Designing a minibinder against an Abyssibacter profundi peptidase domain protein

The target is a peptidase S24/S26A/S26B/S26C domain-containing protein from Abyssibacter profundi, possibly just one domain of it. Its site includes acidic loop residues such as Glu108 and Glu158, nonpolar strand residues such as Leu182, Phe211 and Ile212, and a helix bearing Tyr49. All structures and binding effects here are predicted by computation rather than measured.

Target sequence: MNRAELRASRFRELLGGRGGQVRLAEALGLEVPVINNWTRRGVAKSEMYRVKEHFGVSYEWLDGDPEAAKYGDREDALEYPLDSSLEQAPTRGDDVPLISWTQAGDWEPTFDPYSPGEAEEWLPNPTRSGPHTYALRVVGESMWPTFSDGDIIFVDPERSPRHNDFVVARLATSDRTTFKQLKLDQNGNGTLHAVNDRYPDPIIPADENVFIKGVVVFSGRAW

Starting binder, 64 residues in three helices: GVSKERQERILKEFLEAAKKLDPELQAYYERLYNQAPPQTRSFRLNNAKEAVSKQEARRRKKRQ

Folding the sequences together gives this model.
Amino acid sequence: MNRAELRASRFRELLGGRGGQVRLAEALGLEVPVINNWTRRGVAKSEMYRVKEHFGVSYEWLDGDPEAAKYGDREDALEYPLDSSLEQAPTRGDDVPLISWTQAGDWEPTFDPYSPGEAEEWLPNPTRSGPHTYALRVVGESMWPTFSDGDIIFVDPERSPRHNDFVVARLATSDRTTFKQLKLDQNGNGTLHAVNDRYPDPIIPADENVFIKGVVVFSGRAW
Amino acid sequence: GVSKERQERILKEFLEAAKKLDPELQAYYERLYNQAPPQTRSFRLNNAKEAVSKQEARRRKKRQ
Repeated sequence: MNRAELRASRFRELLGGRGGQVRLAEALGLEVPVINNWTRRGVAKSEMYRVKEHFGVSYEWLDGDPEAAKYGDREDALEYPLDSSLEQAPTRGDDVPLISWTQAGDWEPTFDPYSPGEAEEWLPNPTRSGPHTYALRVVGESMWPTFSDGDIIFVDPERSPRHNDFVVARLATSDRTTFKQLKLDQNGNGTLHAVNDRYPDPIIPADENVFIKGVVVFSGRAW
Repeated sequence: GVSKERQERILKEFLEAAKKLDPELQAYYERLYNQAPPQTRSFRLNNAKEAVSKQEARRRKKRQ
């Protein structure tokens, strides 16, 4: 393994997974994608000192020197990373899976938040939503102007829906996944609506044939 | 709609079936139903019925 590969591999070892990326990004005041790039390229030279101090490892080891010891030549280097800051708080929120609309329509709870899925990728959760939150990419214009094609929505299946919430639902009668605004009256009678007036989608009664798979809690765009 | 009493009876029947199939699943939907405002509990009942139906279908396939 060459030096560049060692630099990347050793950094991945320190991170231990996606939770480690978020914690390090917060500690360094950097964006998570910057940290993720380092898992392939090794730590940027300008940030090496801050990273080695954060993890308590030798500079040379982190820099890919095949002969360098991970913790230098003394065990007391391990004691610096074991201060109370390592036990103060977990990272803010876990990554959520970006899944397909078919997967959303078939969504069911799992009790392992990292259970194997066919997620396209994993995204940082910008909210304090529940542990089963997932992400979807909006397709088409039926919810324009509130949501545009390509927007990312974060959907919490444990959120109780309220009047005017945007919901993901499966329709048993057509076996389709739909993305609509829920309208509720005071008696709890509901209907599902497209936001875009130019779409001739029928208003759907939110009856026993509608399985709400979650409530949209956040949306964002890459520009 | 379905009366409150009928809705709760239906829920109890589905949760007992869910408990026999998957106790974690039963506990999950019971919690969500009890936490939901009365106006939207029917959505949680729909989800519980769907989950039980899916689990029963999986058990039939395993026996075949």

Substitutions are always in the binder, and each trial builds on, and is compared with, the best design so far.

Problem 1. Gly1, at the binder's tip, makes no steady target contact. What happens to predicted binding with serine in its place?

Solution. Nothing really. Serine makes no steady contact either, and is not kept.

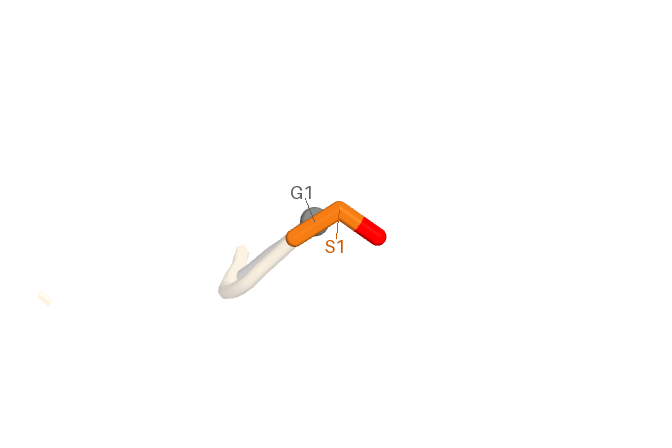
Serine in place of Gly1, with no target residue near enough to draw; close-ups show old side chains gray, new ones orange and target residues blue. In every panel, a dashed line is a polar contact in that particular model; a bond that most other predictions lack is treated as absent in the text.

Problem 2. Loop residue Ala36 grazes the target's Ser160, while Arg44 in helix 3 hydrogen-bonds to the target backbone at Pro157, Glu158 and Arg159. Do aspartate in place of Ala36 and leucine in place of Arg44 push predicted affinity up or down?

Solution. Down. Asp36 still grazes Ser160, but Leu44 loses steady contact, and the binder's Tyr28 loses a hydrogen bond. Leucine's side chain cannot donate hydrogen bonds, a likely cost that new contacts with the target's Thr110 do not repay.

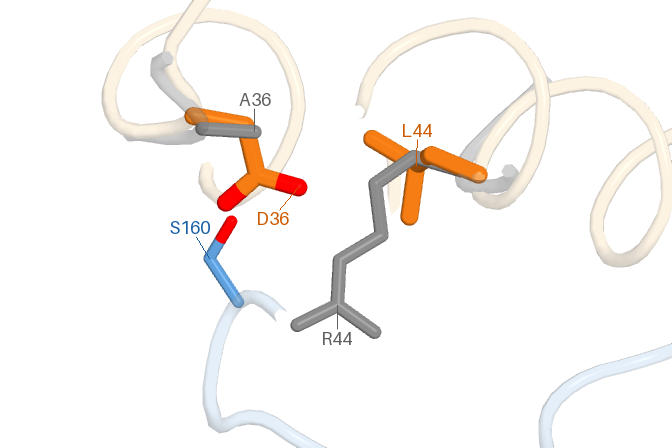
Leucine in place of Arg44 and aspartate in place of Ala36, overlaid with the old binder near target Ser160.

Problem 3. Leu32 in helix 2 rests against the target's Glu158; Glu50 in helix 3 forms salt bridges with the target's Arg170 and Lys213. Are phenylalanine in place of Leu32 and valine in place of Glu50 a predicted gain or loss?

Solution. Seemingly a large loss, with no reliable binding arrangement. Valine cannot pair with positive charges and favors helices less, though this trial cannot separate the two substitutions.

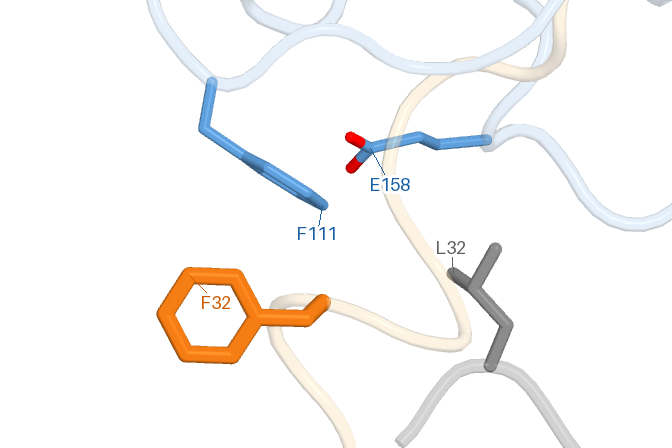
Phenylalanine in place of Leu32, laid onto the earlier pose beside target Phe111 and Glu158.

Problem 4. Glu24 in helix 2 has no steady partner, and loop residue Thr40 brushes the target's Pro161 and Leu184. Tell me if lysine in place of Glu24 and serine in place of Thr40 compromise predicted binding.

Solution. They strengthen it, and both are carried forward. Lys24 has no steady partner, but Ser40 nestles against Pro161 and hydrogen-bonds to its backbone. The smaller side chain may fit better, or lysine may suit the acidic surroundings; neither is tested alone.

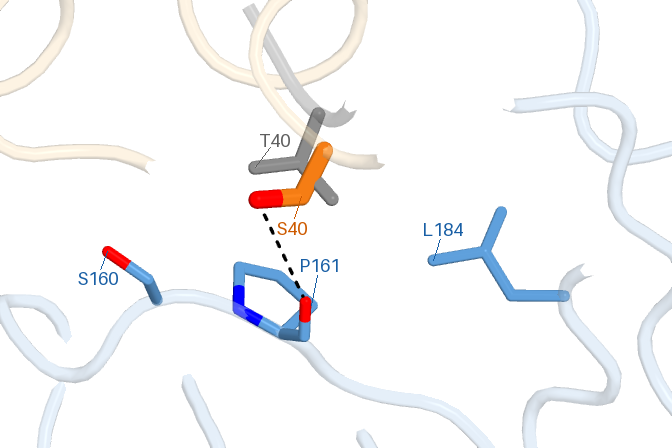
Serine in place of Thr40, beside target Ser160, Pro161 and Leu184.

Problem 5. In helix 3, Phe43 lies against the target's Pro161, Leu182, Leu184, Ala206 and Ile212, and Arg58 pairs with the target's Glu108. What happens to predicted binding with proline in place of Phe43 and glutamine in place of Arg58?

Solution. It gets far weaker, and the binder cannot be placed with confidence. Removing the ring from this greasy patch, straining the helix and losing a charge pair could all contribute.

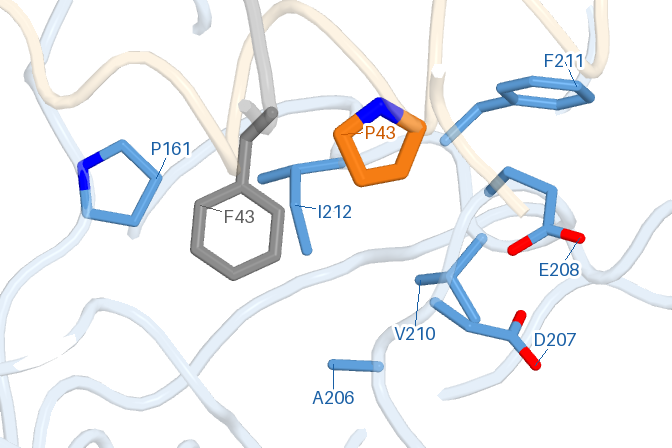
Proline in place of Phe43, laid onto the earlier pose near target Pro161, Ala206 and Ile212.

Problem 6. In helix 2, Tyr28 touches the target's Pro109 and hydrogen-bonds to its Glu158, while Gln35 skims its Ser160. Do arginine in place of Tyr28 and glutamate in place of Gln35 move predicted affinity up or down?

Solution. Down. Arg28 keeps Pro109 and forms a salt bridge with Glu158, while Glu35 has no steady contact. An aromatic ring may suit Pro109 better, or the added acid may be unwelcome near Glu158.

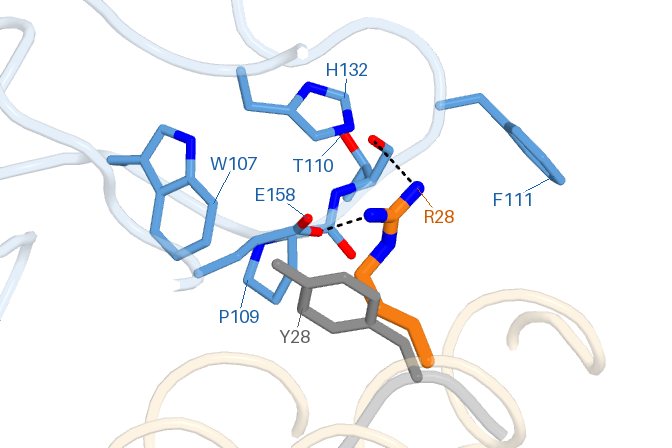
Arginine in place of Tyr28, with target Trp107, Pro109, Phe111 and Glu158.

Problem 7. Ser53 in helix 3 has no steady target contact. In your view, is valine in its place a gain or a loss for predicted binding?

Solution. Seemingly a gain, and valine is carried forward. It packs against the target's Tyr49, Arg50 and Glu53. Its methyl groups probably cover nonpolar parts of these side chains that serine leaves exposed.

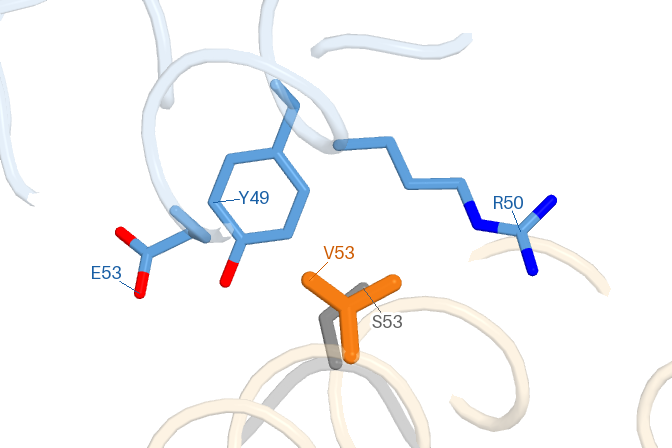
Valine in place of Ser53, overlaid with the old binder beside target Tyr49, Arg50 and Glu53.

Problem 8. Lys54 in helix 3 forms a salt bridge with the target's Asp106. Tell me if proline in its place compromises predicted binding.

Solution. Yes, severely; no dependable pose emerges. Proline removes the charge and lacks the backbone NH a helix needs, so it probably disturbs neighboring contacts too.

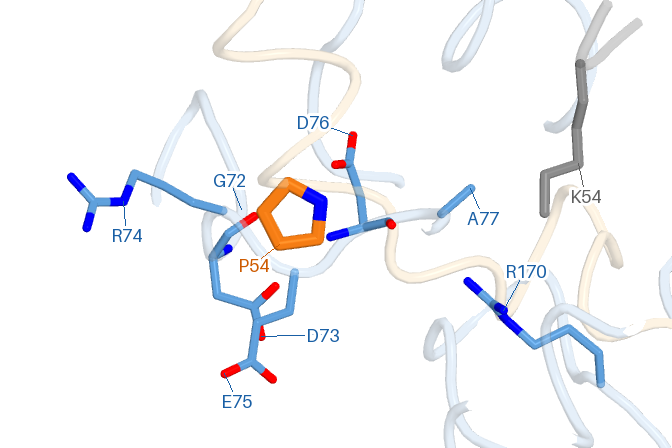
Proline in place of Lys54, laid onto the earlier pose near target Asp73, Glu75 and Arg170.

Problem 9. Phe14 in helix 1 only brushes the target's Arg50. What happens to predicted binding with serine in its place?

Solution. It gets much weaker. Ser14 has no steady contact and the binder shifts: its Val2 and Arg6 reach the target's Asp207, while its Gln39, Ser40 and Arg44 lose contacts. Phe14 may support the binder's own fold.

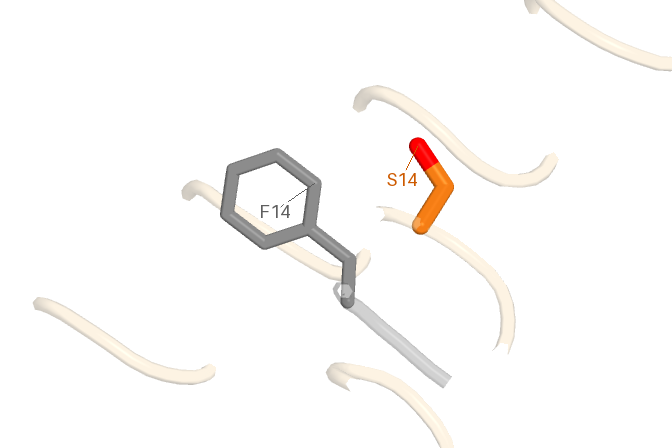
Serine in place of Phe14, overlaid with the old binder, with no target residue near enough to draw.

Problem 10. Leu32 still rests against the target's Glu158. Does phenylalanine in its place, alone this time, push predicted affinity up or down?

Solution. Neither direction, it seems, so leucine stays. The ring also rests on Glu158; the binder's Arg44 trades one hydrogen bond for another, and its Arg31 and Ser40 lose polar contacts. This points to valine at binder position 50 as the likelier problem in trial 3.

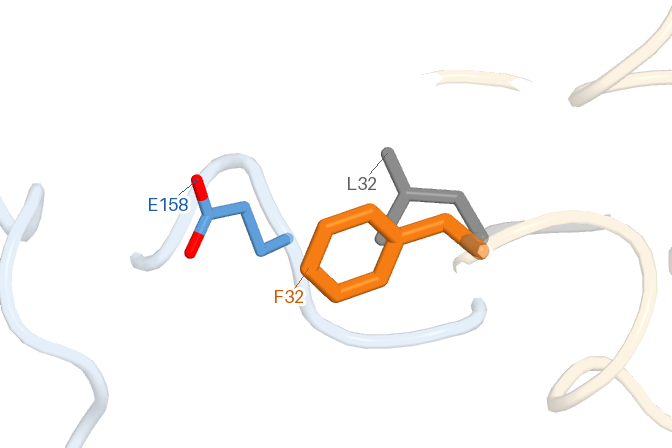
Phenylalanine in place of Leu32, beside target Glu158.

Problem 11. Lys24 has no steady partner, and Lys54 pairs with the target's Asp106. Would you call threonine in place of Lys24 and tyrosine in place of Lys54 a predicted gain or loss?

Solution. Seemingly a heavy loss. Thr24 makes no steady contact, Tyr54 leans on the target's Phe211, and the pose shifts. The binder's Arg58 leaves the target's Glu108 for Asp106, close to the target's like-charged Arg170. Lys54 may help hold the helix in position, though both lysines change together.

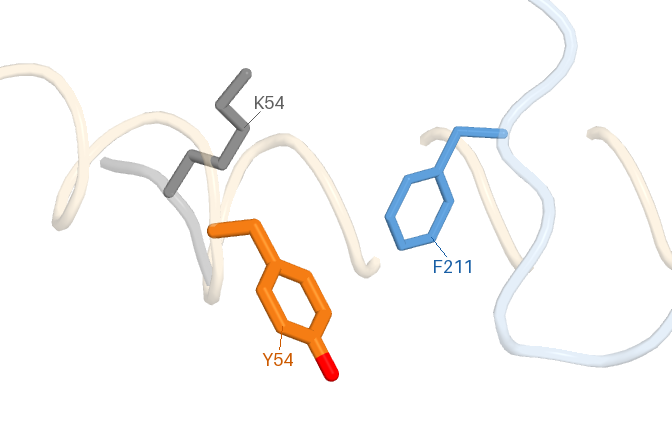
Tyrosine in place of Lys54, overlaid with the old binder beside target Phe211.

Problem 12. Loop residue Asp22 has no steady contact, and Tyr28 meets the target's Pro109 and Glu158. Tell me if isoleucine in place of Asp22 and tryptophan in place of Tyr28 compromise predicted binding.

Solution. No, it is about the same, and neither is kept. Ile22 finds no steady partner, while Trp28 also reaches the target's Trp107 and Phe111. Broader packing may offset the hydrogen bonds lost at binder positions 28 and 40.

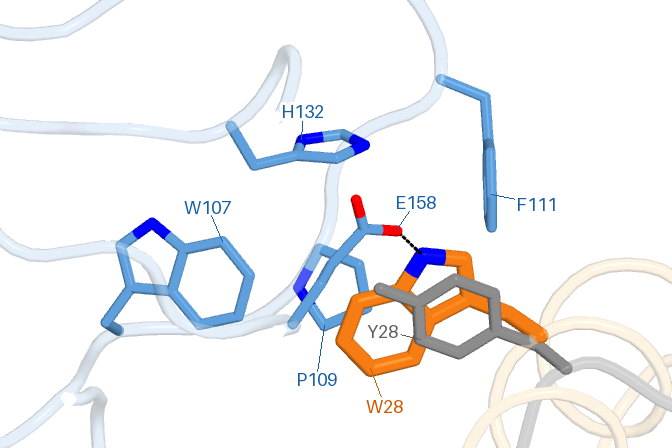
Tryptophan in place of Tyr28, overlaid with the old binder among target Trp107, Pro109, Phe111 and Glu158.

Problem 13. Val53 sits against the target's Tyr49, Arg50 and Glu53. What happens to predicted binding with proline in its place?

Solution. It falls sharply, leaving no convincing pose. Proline is also small and nonpolar, but probably kinks helix 3.

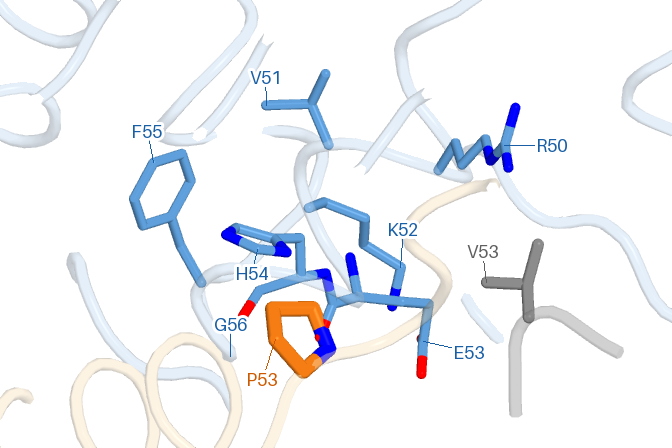
Proline in place of Val53, laid onto the earlier pose near target Arg50, Glu53 and His54.

Problem 14. Arg31 in helix 2 pairs with the target's Glu158, and Glu56 in helix 3 grazes the target's Arg50. Do leucine in place of Arg31 and proline in place of Glu56 send predicted affinity up or down?

Solution. Far down, with no trustworthy placement. Trial 10 loses the same salt bridge without evident harm, so proline in the helix is the stronger suspect.

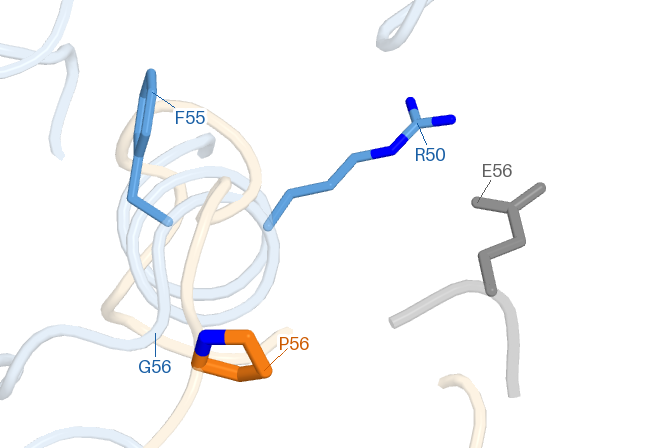
Proline in place of Glu56, laid onto the earlier pose near target Arg50, Phe55 and Gly56.

Problem 15. Glu50 now touches the target's Tyr49 and Phe211 and pairs with its Lys213; nearby Ala57 skims the target's Glu53. Are leucine in place of Glu50 and histidine in place of Ala57 a predicted gain or loss?

Solution. Seemingly a loss. Leu50 keeps only Phe211, His57 has no steady contact, and the binder's Ser40 loses its hydrogen bond. Together with trial 3, this suggests that position 50 needs its negative charge.

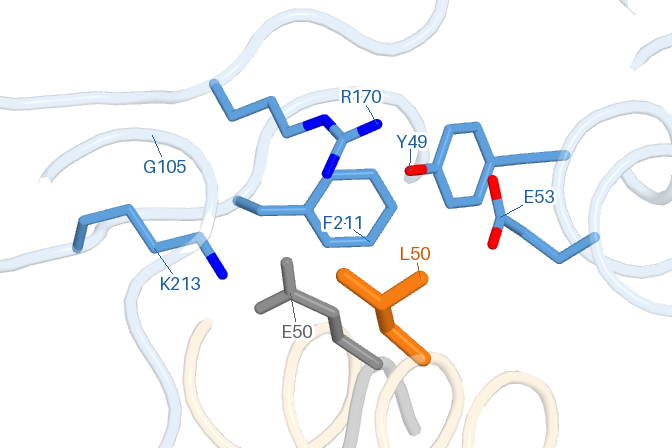
Leucine in place of Glu50, with target Tyr49, Arg170, Phe211 and Lys213.

Problem 16. Lys49 in helix 3 lightly touches the target's Ser46, Glu208 and Phe211. Tell me if asparagine in its place compromises predicted binding.

Solution. Yes, badly; the binder has no well-defined placement. Such light contacts do not explain this, though asparagine's lower helix preference or lack of charge near Glu208 may matter.

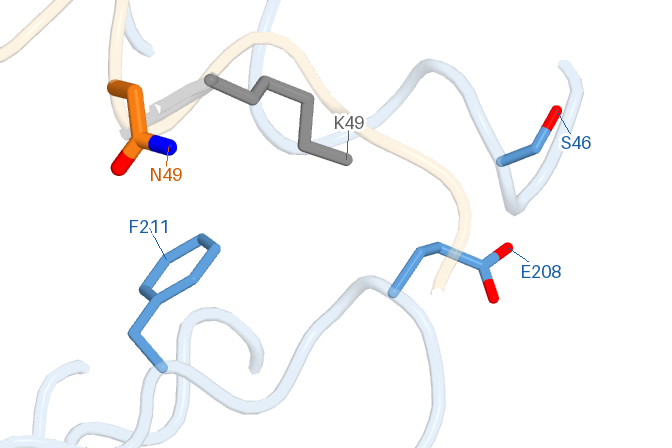
Asparagine in place of Lys49, laid onto the earlier pose beside target Ser46, Glu208 and Phe211.

Problem 17. Loop residue Gln39 lies against the target's Leu184 and Gln186. What happens to predicted binding with leucine in its place?

Solution. It is roughly unchanged, so glutamine stays. Leu39 touches the target's Asn187 instead, and the binder's Leu25 regains contact with the target's Pro109, apparently an even trade.

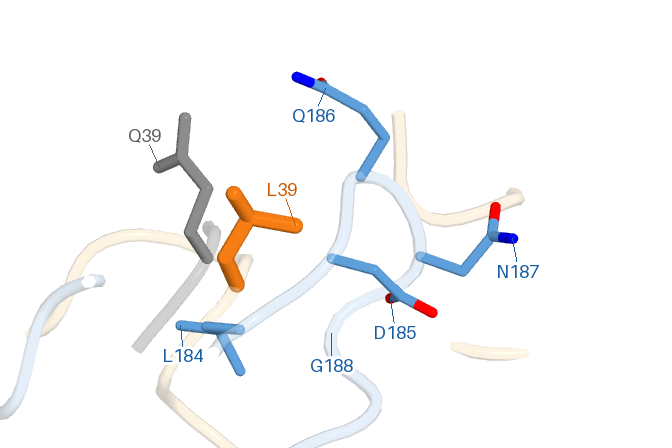
Leucine in place of Gln39, overlaid with the old binder near target Leu184, Gln186 and Asn187.

The best design overall comes from trial 7 and carries Lys24, Ser40 and Val53. Its modelled interface is confident, and it is predicted to bind far better than the start.

Final sequence: GVSKERQERILKEFLEAAKKLDPKLQAYYERLYNQAPPQSRSFRLNNAKEAVVKQEARRRKKRQ

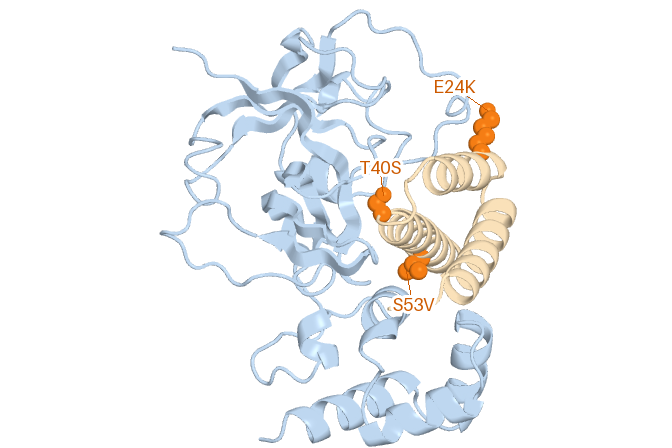
The final complex, target pale blue and binder pale orange, with side chains that differ from the start as orange spheres.

The predictions favor a binder whose helix 3 carries most of the interface. Phe43 covers the target's nonpolar patch, Arg44, Asn46 and Asn47 hydrogen-bond to target backbone, and Val53 supplies compact nonpolar packing against the target's helix. Charges are best matched: the binder's Glu50 to the target's Lys213, Lys54 to Asp106, and Arg58 to Glu108. Elsewhere, they favor an aromatic residue at binder position 28, leucine or phenylalanine at 32, and Ser40 together with Lys24.

They disfavor proline in helix 3, nonpolar replacements for the binder's Arg44 or Glu50, and tyrosine at 54, though much of this evidence comes from paired substitutions. They also favor keeping the binder's Phe14 and Lys49, which matter more than their light target contacts suggest.